Student: The target is a glycosyltransferase family 2 protein from Rhodocyclales.

Target sequence: MHNAGMITVVIPARNEAASLRELLPRLATLMREAEIIVVDDGSADDTAAVCAESQVKHLRHHYSMGNGAAIKTGARAARGEVIVFLDARRPASTGRHPGHAWQV

Starting minibinder: MYEEIIKRVIFILAEYGGIIADFPPPSESYLDVYIEIKNNDEELKRKVMELLKELGFEVKDIPGENSFFARYRPKQ

Predicted structure:
């Protein structure tokens, strides 16, 4: 057994059930061997149900702790040697840069 | 709209280990990715930068860090 090149996809999400319903099946098709983790940052919509339907790992914050905290939660749980963060939100308008306690 | 290029980037990274890729929500005009290379592997950093340029990304080095920024513009 080998894990070279194992990929974990971490998806921070809050109230993104509709987007996840579209995204998760496509990810499963495109990256069948990747570990997929949704970090649910205190959603009030059907996000948890969508994760269960897609059989992905669902890590939930009981209340919103912010995107940076969700990223850290997913990174801590990720098993892959390559970690990919994908955001489930709609195309952003401007100004988002997640890598720096707000370097963007 | 960006699923195919994201998949291509991820499959390139899968050939290596010790890489973190962060895709912020894309806009209608561009897709950004921030790449961090673990363990100060400068050779791998340069290699991945070149591979993303070949995919059509505009790549910007972040000097003094083992990371870089890349932007893909599907229309122009």
């Amino acid at each position: 057994m080998h894990n070279a090149g194992m990929i974990t996809v971490v998806i921070p999400a809050r109230n993104e059930a509709a987007s996840l319903r579209e995204l998760l099946p496509r990810l499963a098709t495109l990256m069948r061997e990747a570990e997929i983790i949704v970090v649910d940052d205190g959603s009030a919509d059907d996000t948890a149900a969508v994760c269960a339907e897609s059989q992905v790992k669902h890590l939930r914050h009981h209340y919103s702790m912010g995107n940076g905290a969700a990223i850290k939660t997913g990174a801590r749980a990720a098993r892959g040697e390559v970690i990919v963060f994908l955001d489930a939100r709609r195309p952003a308008s401007t100004g988002r840069h997640p890598g720096h306690a707000w370097q963007v | 709209m960006y699923e195919e290029i994201i998949k291509r980037v991820i499959f390139i990274l899968a050939e290596y280990g010790g890489i973190i890729a962060d895709f912020p929500p894309p806009s209608e005009s561009y897709l950004d990715v921030y790449i961090e290379i673990k363990n100060n592997d400068e050779e791998l950093k340069r290699k991945v930068m070149e591979l993303l340029k070949e995919l059509g990304f505009e790549v910007k080095d972040i000097p003094g860090e083992n990371s870089f920024f890349a932007r893909y513009r599907p229309k122009q």

Every structure and every conclusion about binding here comes from computation, not measurement.

Is the E3D mutant predicted to bind more or less avidly than the starting design?

Tutor: More avidly. Glu3, in the binder's first helix, forms a salt bridge with the target's Arg26. The shorter Asp keeps that bridge and also meets the target's Leu30. The binder settles a little differently, and its Phe11 loses touch with the target's Met31. Holding the charge closer to the backbone may let the helices fit more snugly. This becomes the baseline.

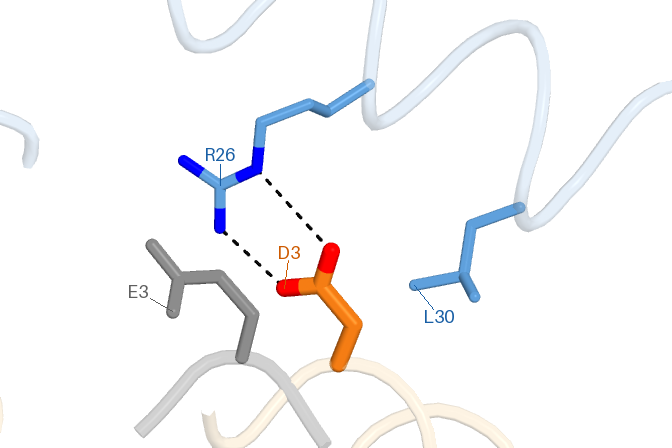
E3D beside the target's Arg26 and Leu30, with the old side chain gray, the new one orange and target residues blue. Each close-up shows one of several predicted models, with close polar atoms joined by dashes; the text follows the consensus of the predictions, so the two can differ.

Student: Suppose I10T/D22M were present. Would predicted binding be poorer?

Tutor: No, better. In the first helix, Thr10 keeps Ile10's contacts with the target's Ile7, Met31 and Val84. In the first strand, Met22 gives up Asp22's salt bridge to the target's Arg96 but stays against its Phe85. The binder shifts, bringing its Pro24 and Pro25 against the target's Trp102. Methionine plausibly suits an aromatic neighbor better than aspartate does, though neither swap can be credited alone. Both join the baseline.

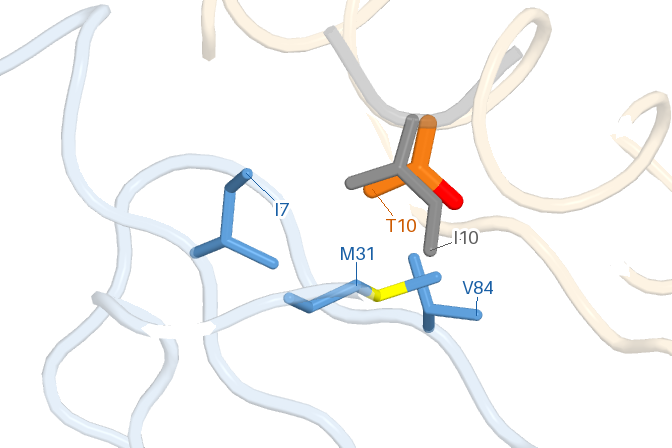
I10T with the target's Ile7, Met31 and Val84.

Student: Does F11W/G17L help or hurt in the model?

Tutor: It hurts badly, leaving no reliable bound arrangement. In the baseline, the binder's Phe11 rests on the target's Ile7, while Gly17, in the loop after the first helix, grazes the target's Glu81 and Val82. Both swaps add bulk, so crowding is possible, as is the loss of a turn that needs glycine's flexibility.

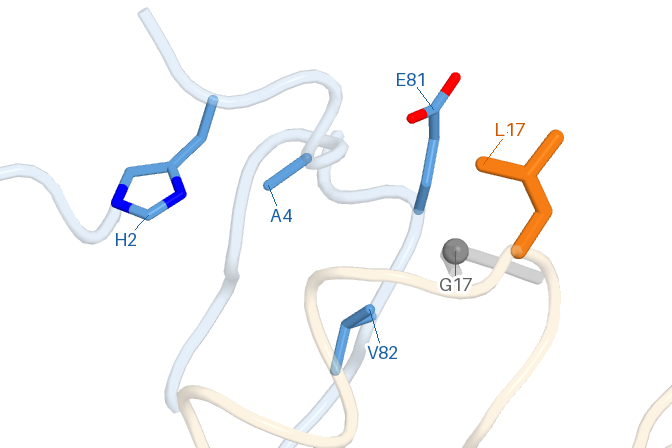
G17L with the target's His2, Ala4, Glu81 and Val82.

Student: Is Y16T/E28H predicted to be a poorer binder than the baseline?

Tutor: Yes, far poorer. The binder's Tyr16, ending the first helix, only brushes the target's Ala4, and its loop residue Glu28 only brushes the target's Pro91. Neither replacement keeps a lasting contact, and the binder's Ile19 loses its backbone hydrogen bond to the target's Glu81. Perhaps Tyr16 supports the turn into that strand, but the two swaps cannot be separated here.

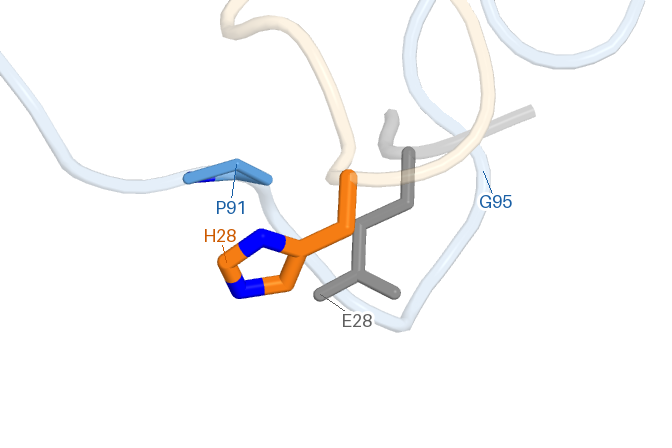
E28H with the target's Pro91 and Gly95.

Student: What does D3F/L13R do to the computed strength of the complex?

Tutor: It weakens it greatly, and the binder finds no convincing placement. Both swaps lie in the first helix. Phe3 cannot make Asp3's salt bridge with the target's Arg26, and Arg13 puts a charge where Leu13 lay against the target's nonpolar Val82. Either mismatch could be responsible.

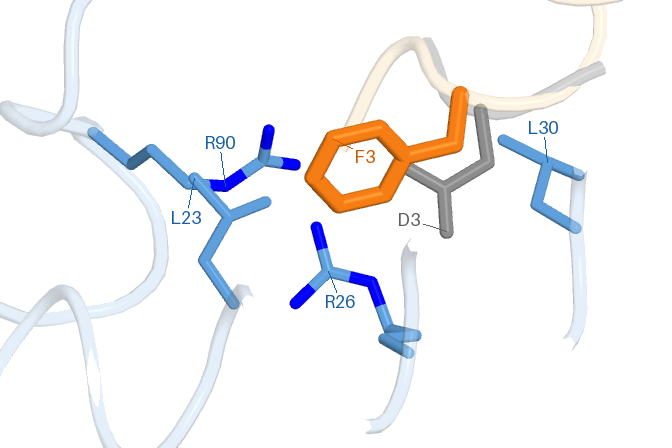
D3F, laid onto the earlier design's pose, with the target's Leu23, Arg26, Leu30 and Arg90.

Student: Is I6L/Y16D expected to be a stronger binder?

Tutor: No, a much weaker one, and it docks differently. In the first helix, Ile6 leans on the target's Leu86, whereas Leu6 ends up against its Met31 and Ile83. Asp16 loses Tyr16's light touch on the target's Ala4. Replacing Tyr16 again accompanies a large drop, which casts suspicion on that change without isolating it.

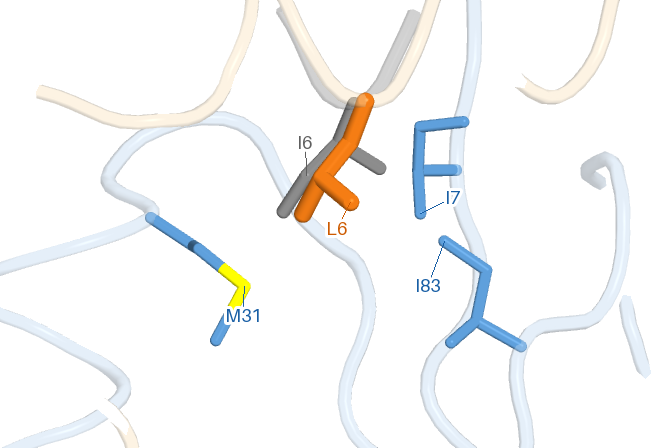
I6L with the target's Ile7, Met31 and Ile83, the old binder laid onto the new pose.

Student: Does P24D/N66R bind less or more avidly than the baseline, by prediction?

Tutor: More avidly. Both positions are in binder loops. Pro24 lay against the target's Trp102, while Asp24 merely skims its Gly99. Position 66 has no stable target contact as either Asn or Arg. The binder repositions, and although its Pro25 also leaves Trp102, its Glu58 and Lys60 now meet that ring and its Phe69 meets the target's Ala101. The gain therefore seems indirect, with the binder's third and fourth strands engaging this target helix. The pair is carried into the baseline.

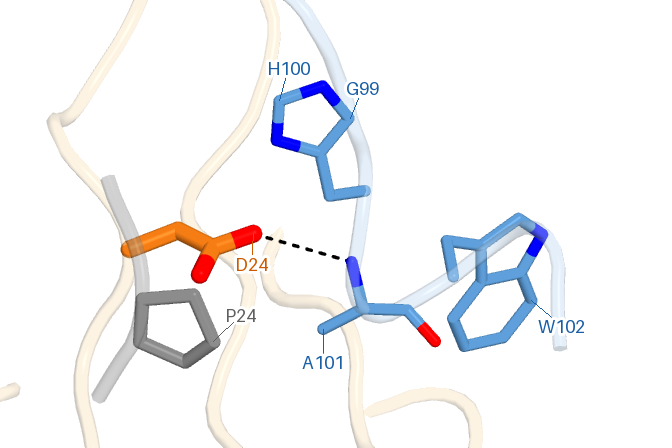
P24D with the target's Gly99, His100, Ala101 and Trp102.

Student: With I6Y present, would the modelled binder be poorer?

Tutor: Yes, poorer. Tyr6 touches the target's Leu86 just as Ile6 does, so the contacts don't explain the loss. A large ring with a polar tip may fit this nonpolar spot less well than isoleucine. Ile6 stays.

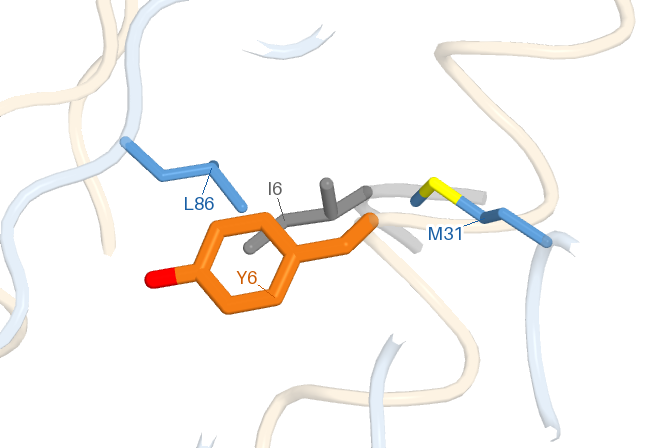
I6Y with the target's Met31 and Leu86.

Student: Does I19M/E28A help or hurt predicted binding?

Tutor: Neither. In the binder's first strand, Met19 keeps Ile19's hydrogen bonds to the target's Glu81 and Ile83. These run between backbones, which probably explains why the side chain can change. Ala28 loses only Glu28's faint contact with the target's Ala92, so that glutamate looks dispensable. The baseline is unchanged.

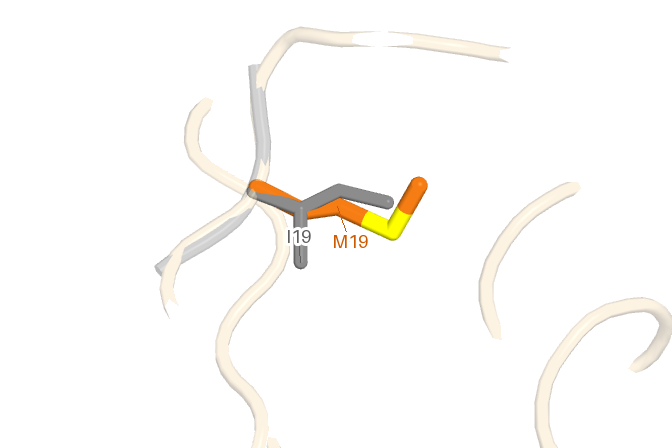
I19M, with no target residue close enough to be drawn.

Student: Is F11Y/G18N a poorer binder in the predictions?

Tutor: No, an equivalent one. Tyr11 sits against the target's Ile7 as Phe11 does, and in the binder's loop Asn18 preserves Gly18's backbone hydrogen bond with the target's Glu81. Asparagine can often adopt turn shapes otherwise favored by glycine, which may help it fit. Neither swap is kept.

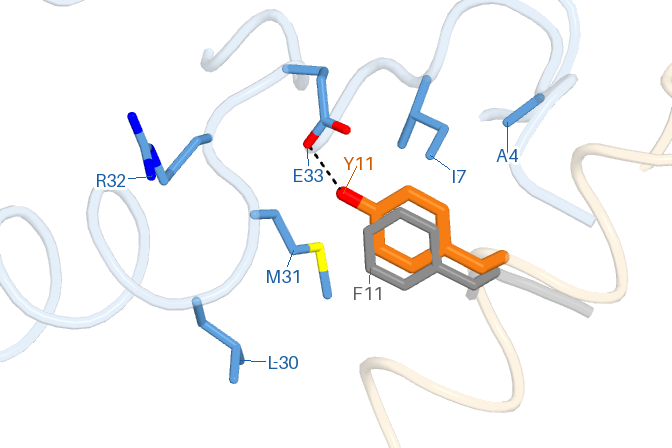
F11Y with the target's Ala4, Ile7, Leu30, Met31, Arg32 and Glu33.

Student: What does K47R/L52I do to the predicted strength of the complex?

Tutor: Nothing notable. Both positions are in the binder's second helix, and neither engages the target before or after. One swap keeps a positive charge and the other a nonpolar side chain, so they probably disturb the fold little. The baseline stands.

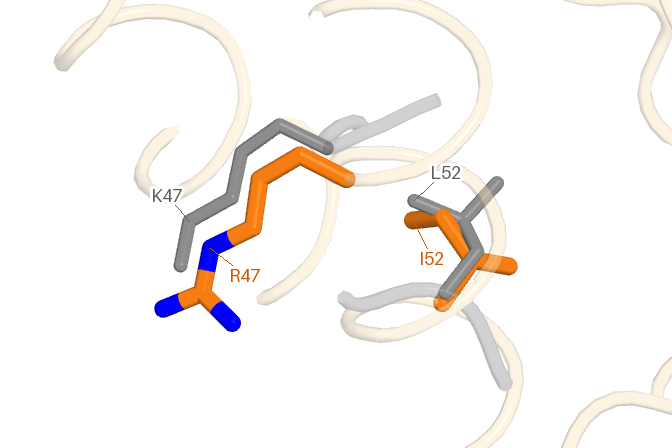
K47R/L52I, with no target residue near enough to be drawn.

Student: Is A21D/F69Y modelled as a stronger binder?

Tutor: No, a far weaker one, without any dependable docking. The binder's Ala21 sits in the middle of the strand pairing, with backbone hydrogen bonds to the target's Ile83 and Phe85. Aspartate is a poor strand former and is costly to bury, so it could disrupt that pairing. But Tyr69 also adds a hydroxyl where the binder's Phe69 meets the target's Ala101, so the cause remains open.

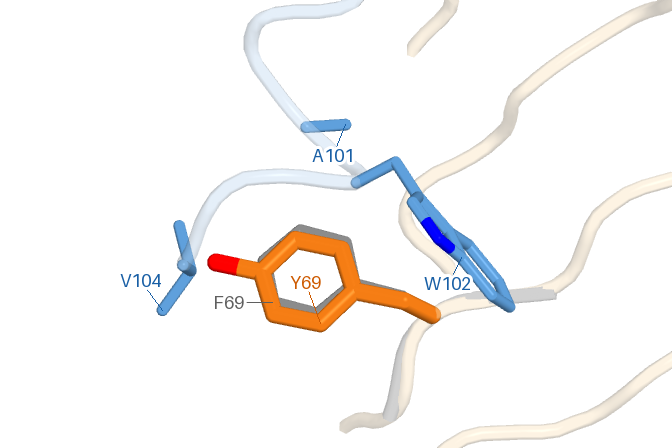
F69Y, laid onto the earlier design's pose, with the target's Ala101, Trp102 and Val104.

Student: Is S27T expected to bind less or more avidly than the baseline?

Tutor: About equally. The binder's loop residue Ser27 contacts the target's His97, while Thr27 holds no consistent contact. Elsewhere, the binder's Asp32 reaches the target's Trp102. The changes may offset each other, or both may matter little. Ser27 stays.

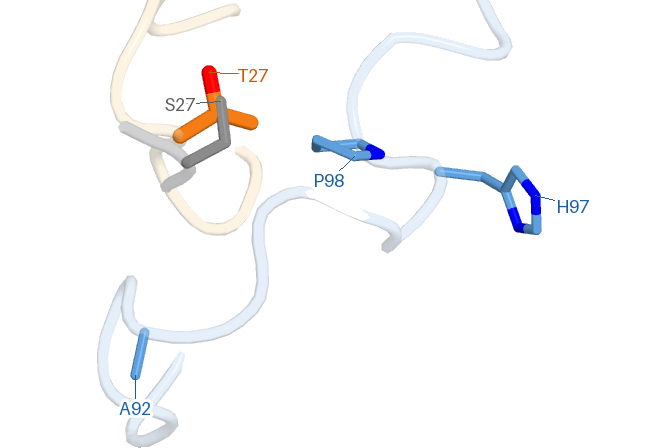
S27T with the target's Ala92, His97 and Pro98.

Student: Suppose F11Y/S27T were present. Would predicted binding suffer?

Tutor: No, it is about as good as before. Tyr11 keeps the contact with the target's Ile7 and adds its Met31. Thr27 exchanges Ser27's contact with the target's His97 for glancing ones with Pro91, Ala92 and Pro98. This rearrangement brings no clear gain and is not adopted.

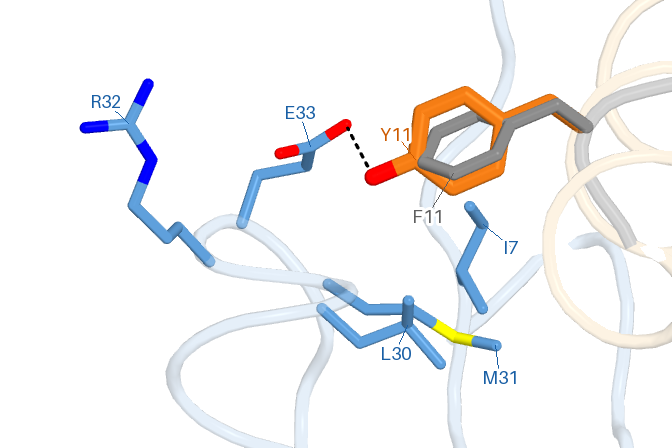
F11Y with the target's Ile7, Leu30, Met31, Arg32 and Glu33.

Student: Does F11Y alone help or hurt in the model?

Tutor: Neither. Tyr11 again reaches the target's Met31 as well as Ile7, so an added contact need not improve predicted binding. The position appears to accept a six-membered ring with or without a hydroxyl. Phe11 remains.

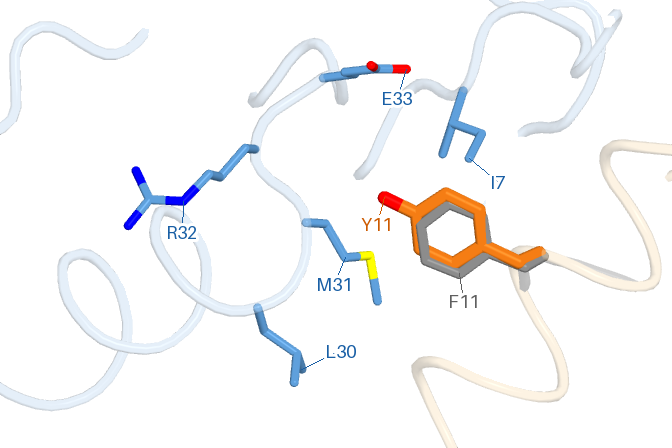
F11Y and the target's Ile7, Leu30, Met31, Arg32 and Glu33.

Student: Is G18N alone predicted to be poorer than the baseline?

Tutor: No, equivalent. The backbone hydrogen bond to the target's Glu81 survives, and the new side chain adds no contact. Glycine is apparently not essential here, though it stays in the baseline.

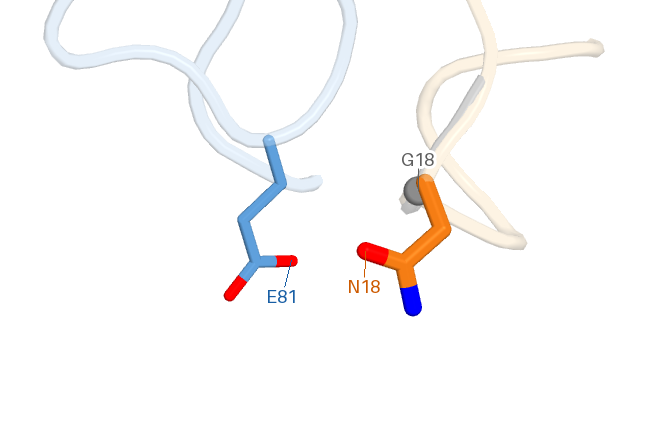
G18N with the target's Glu81.

Student: What does E58I do to the modelled strength of the complex?

Tutor: Nothing notable. In the binder's third strand, Ile58 lies against the target's Trp102 as Glu58 does. The ring probably needs only some carbon surface to rest on, which either side chain offers. Glu58 is retained.

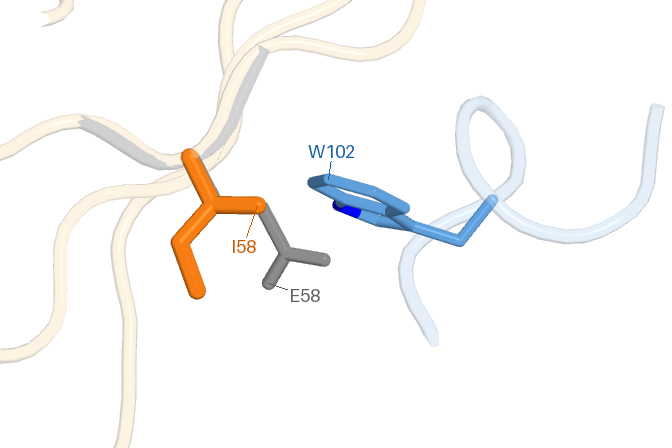
E58I with the target's Trp102.

Student: Is K47R alone expected to be a stronger binder?

Tutor: No, it is predicted to bind about as well. Neither Lys47 nor Arg47 makes lasting contact with the target from the second helix, and the charge is conserved. The baseline does not change.

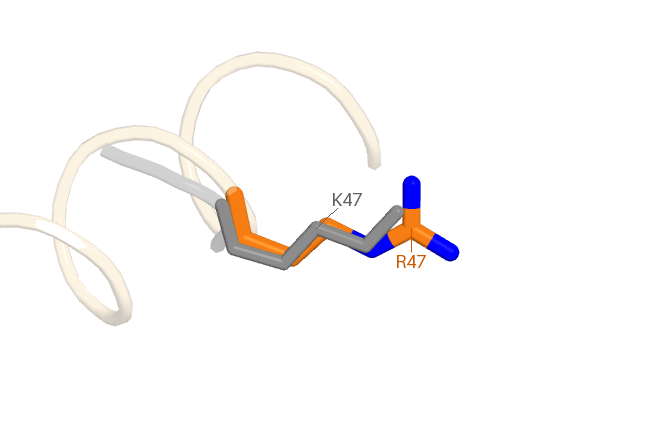
K47R, with no target residue close enough to be drawn.

Student: Which design is best overall?

Tutor: The one carrying E3D/I10T/D22M/P24D/N66R. It is predicted to bind far better than the starting design, with a confidently modelled interface.

Final sequence: MYDEIIKRVTFILAEYGGIIAMFDPPSESYLDVYIEIKNNDEELKRKVMELLKELGFEVKDIPGERSFFARYRPKQ

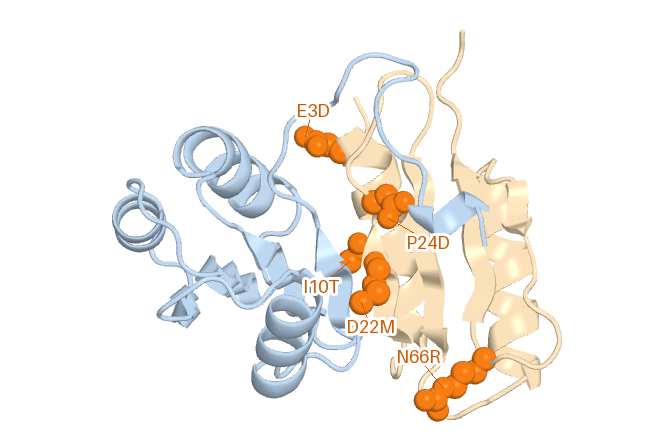
The final complex, with the target pale blue, the binder pale orange and side chains that differ from the start as orange spheres.

Student: What does this target want from a binder?

Tutor: The predictions favor a strand paired with the target's Glu81 to Phe85, through the backbones of binder residues 18, 19, 21 and 23. Positions 18 and 19 tolerate Asn and Met, respectively. Nonpolar side chains line the pairing: the binder's Ile20 and Met22 on the target's Phe85, Met22 also on its Ile71, and Phe23 on its Val84 and Leu86.

Alongside, they favor a helix with a short acid at position 3 for the target's Arg26. The binder's Ile6, Thr10, Leu13 and Ala14, with Phe or Tyr at 11, cover the target's nonpolar Ile7, Met31, Val82, Val84 and Leu86. The target's Ala101 and Trp102 offer a further patch, met by the binder's Phe69, Lys60, Arg71 and either Glu or Ile at 58.

The predictions disfavor tyrosine at binder position 6. They also suggest avoiding extra bulk at 17, tryptophan at 11, charge at 13 or 21, and loss of Asp3 or Tyr16. Those warnings, like the doubts over Leu6, His28 and Tyr69, are less certain because each comes from paired swaps.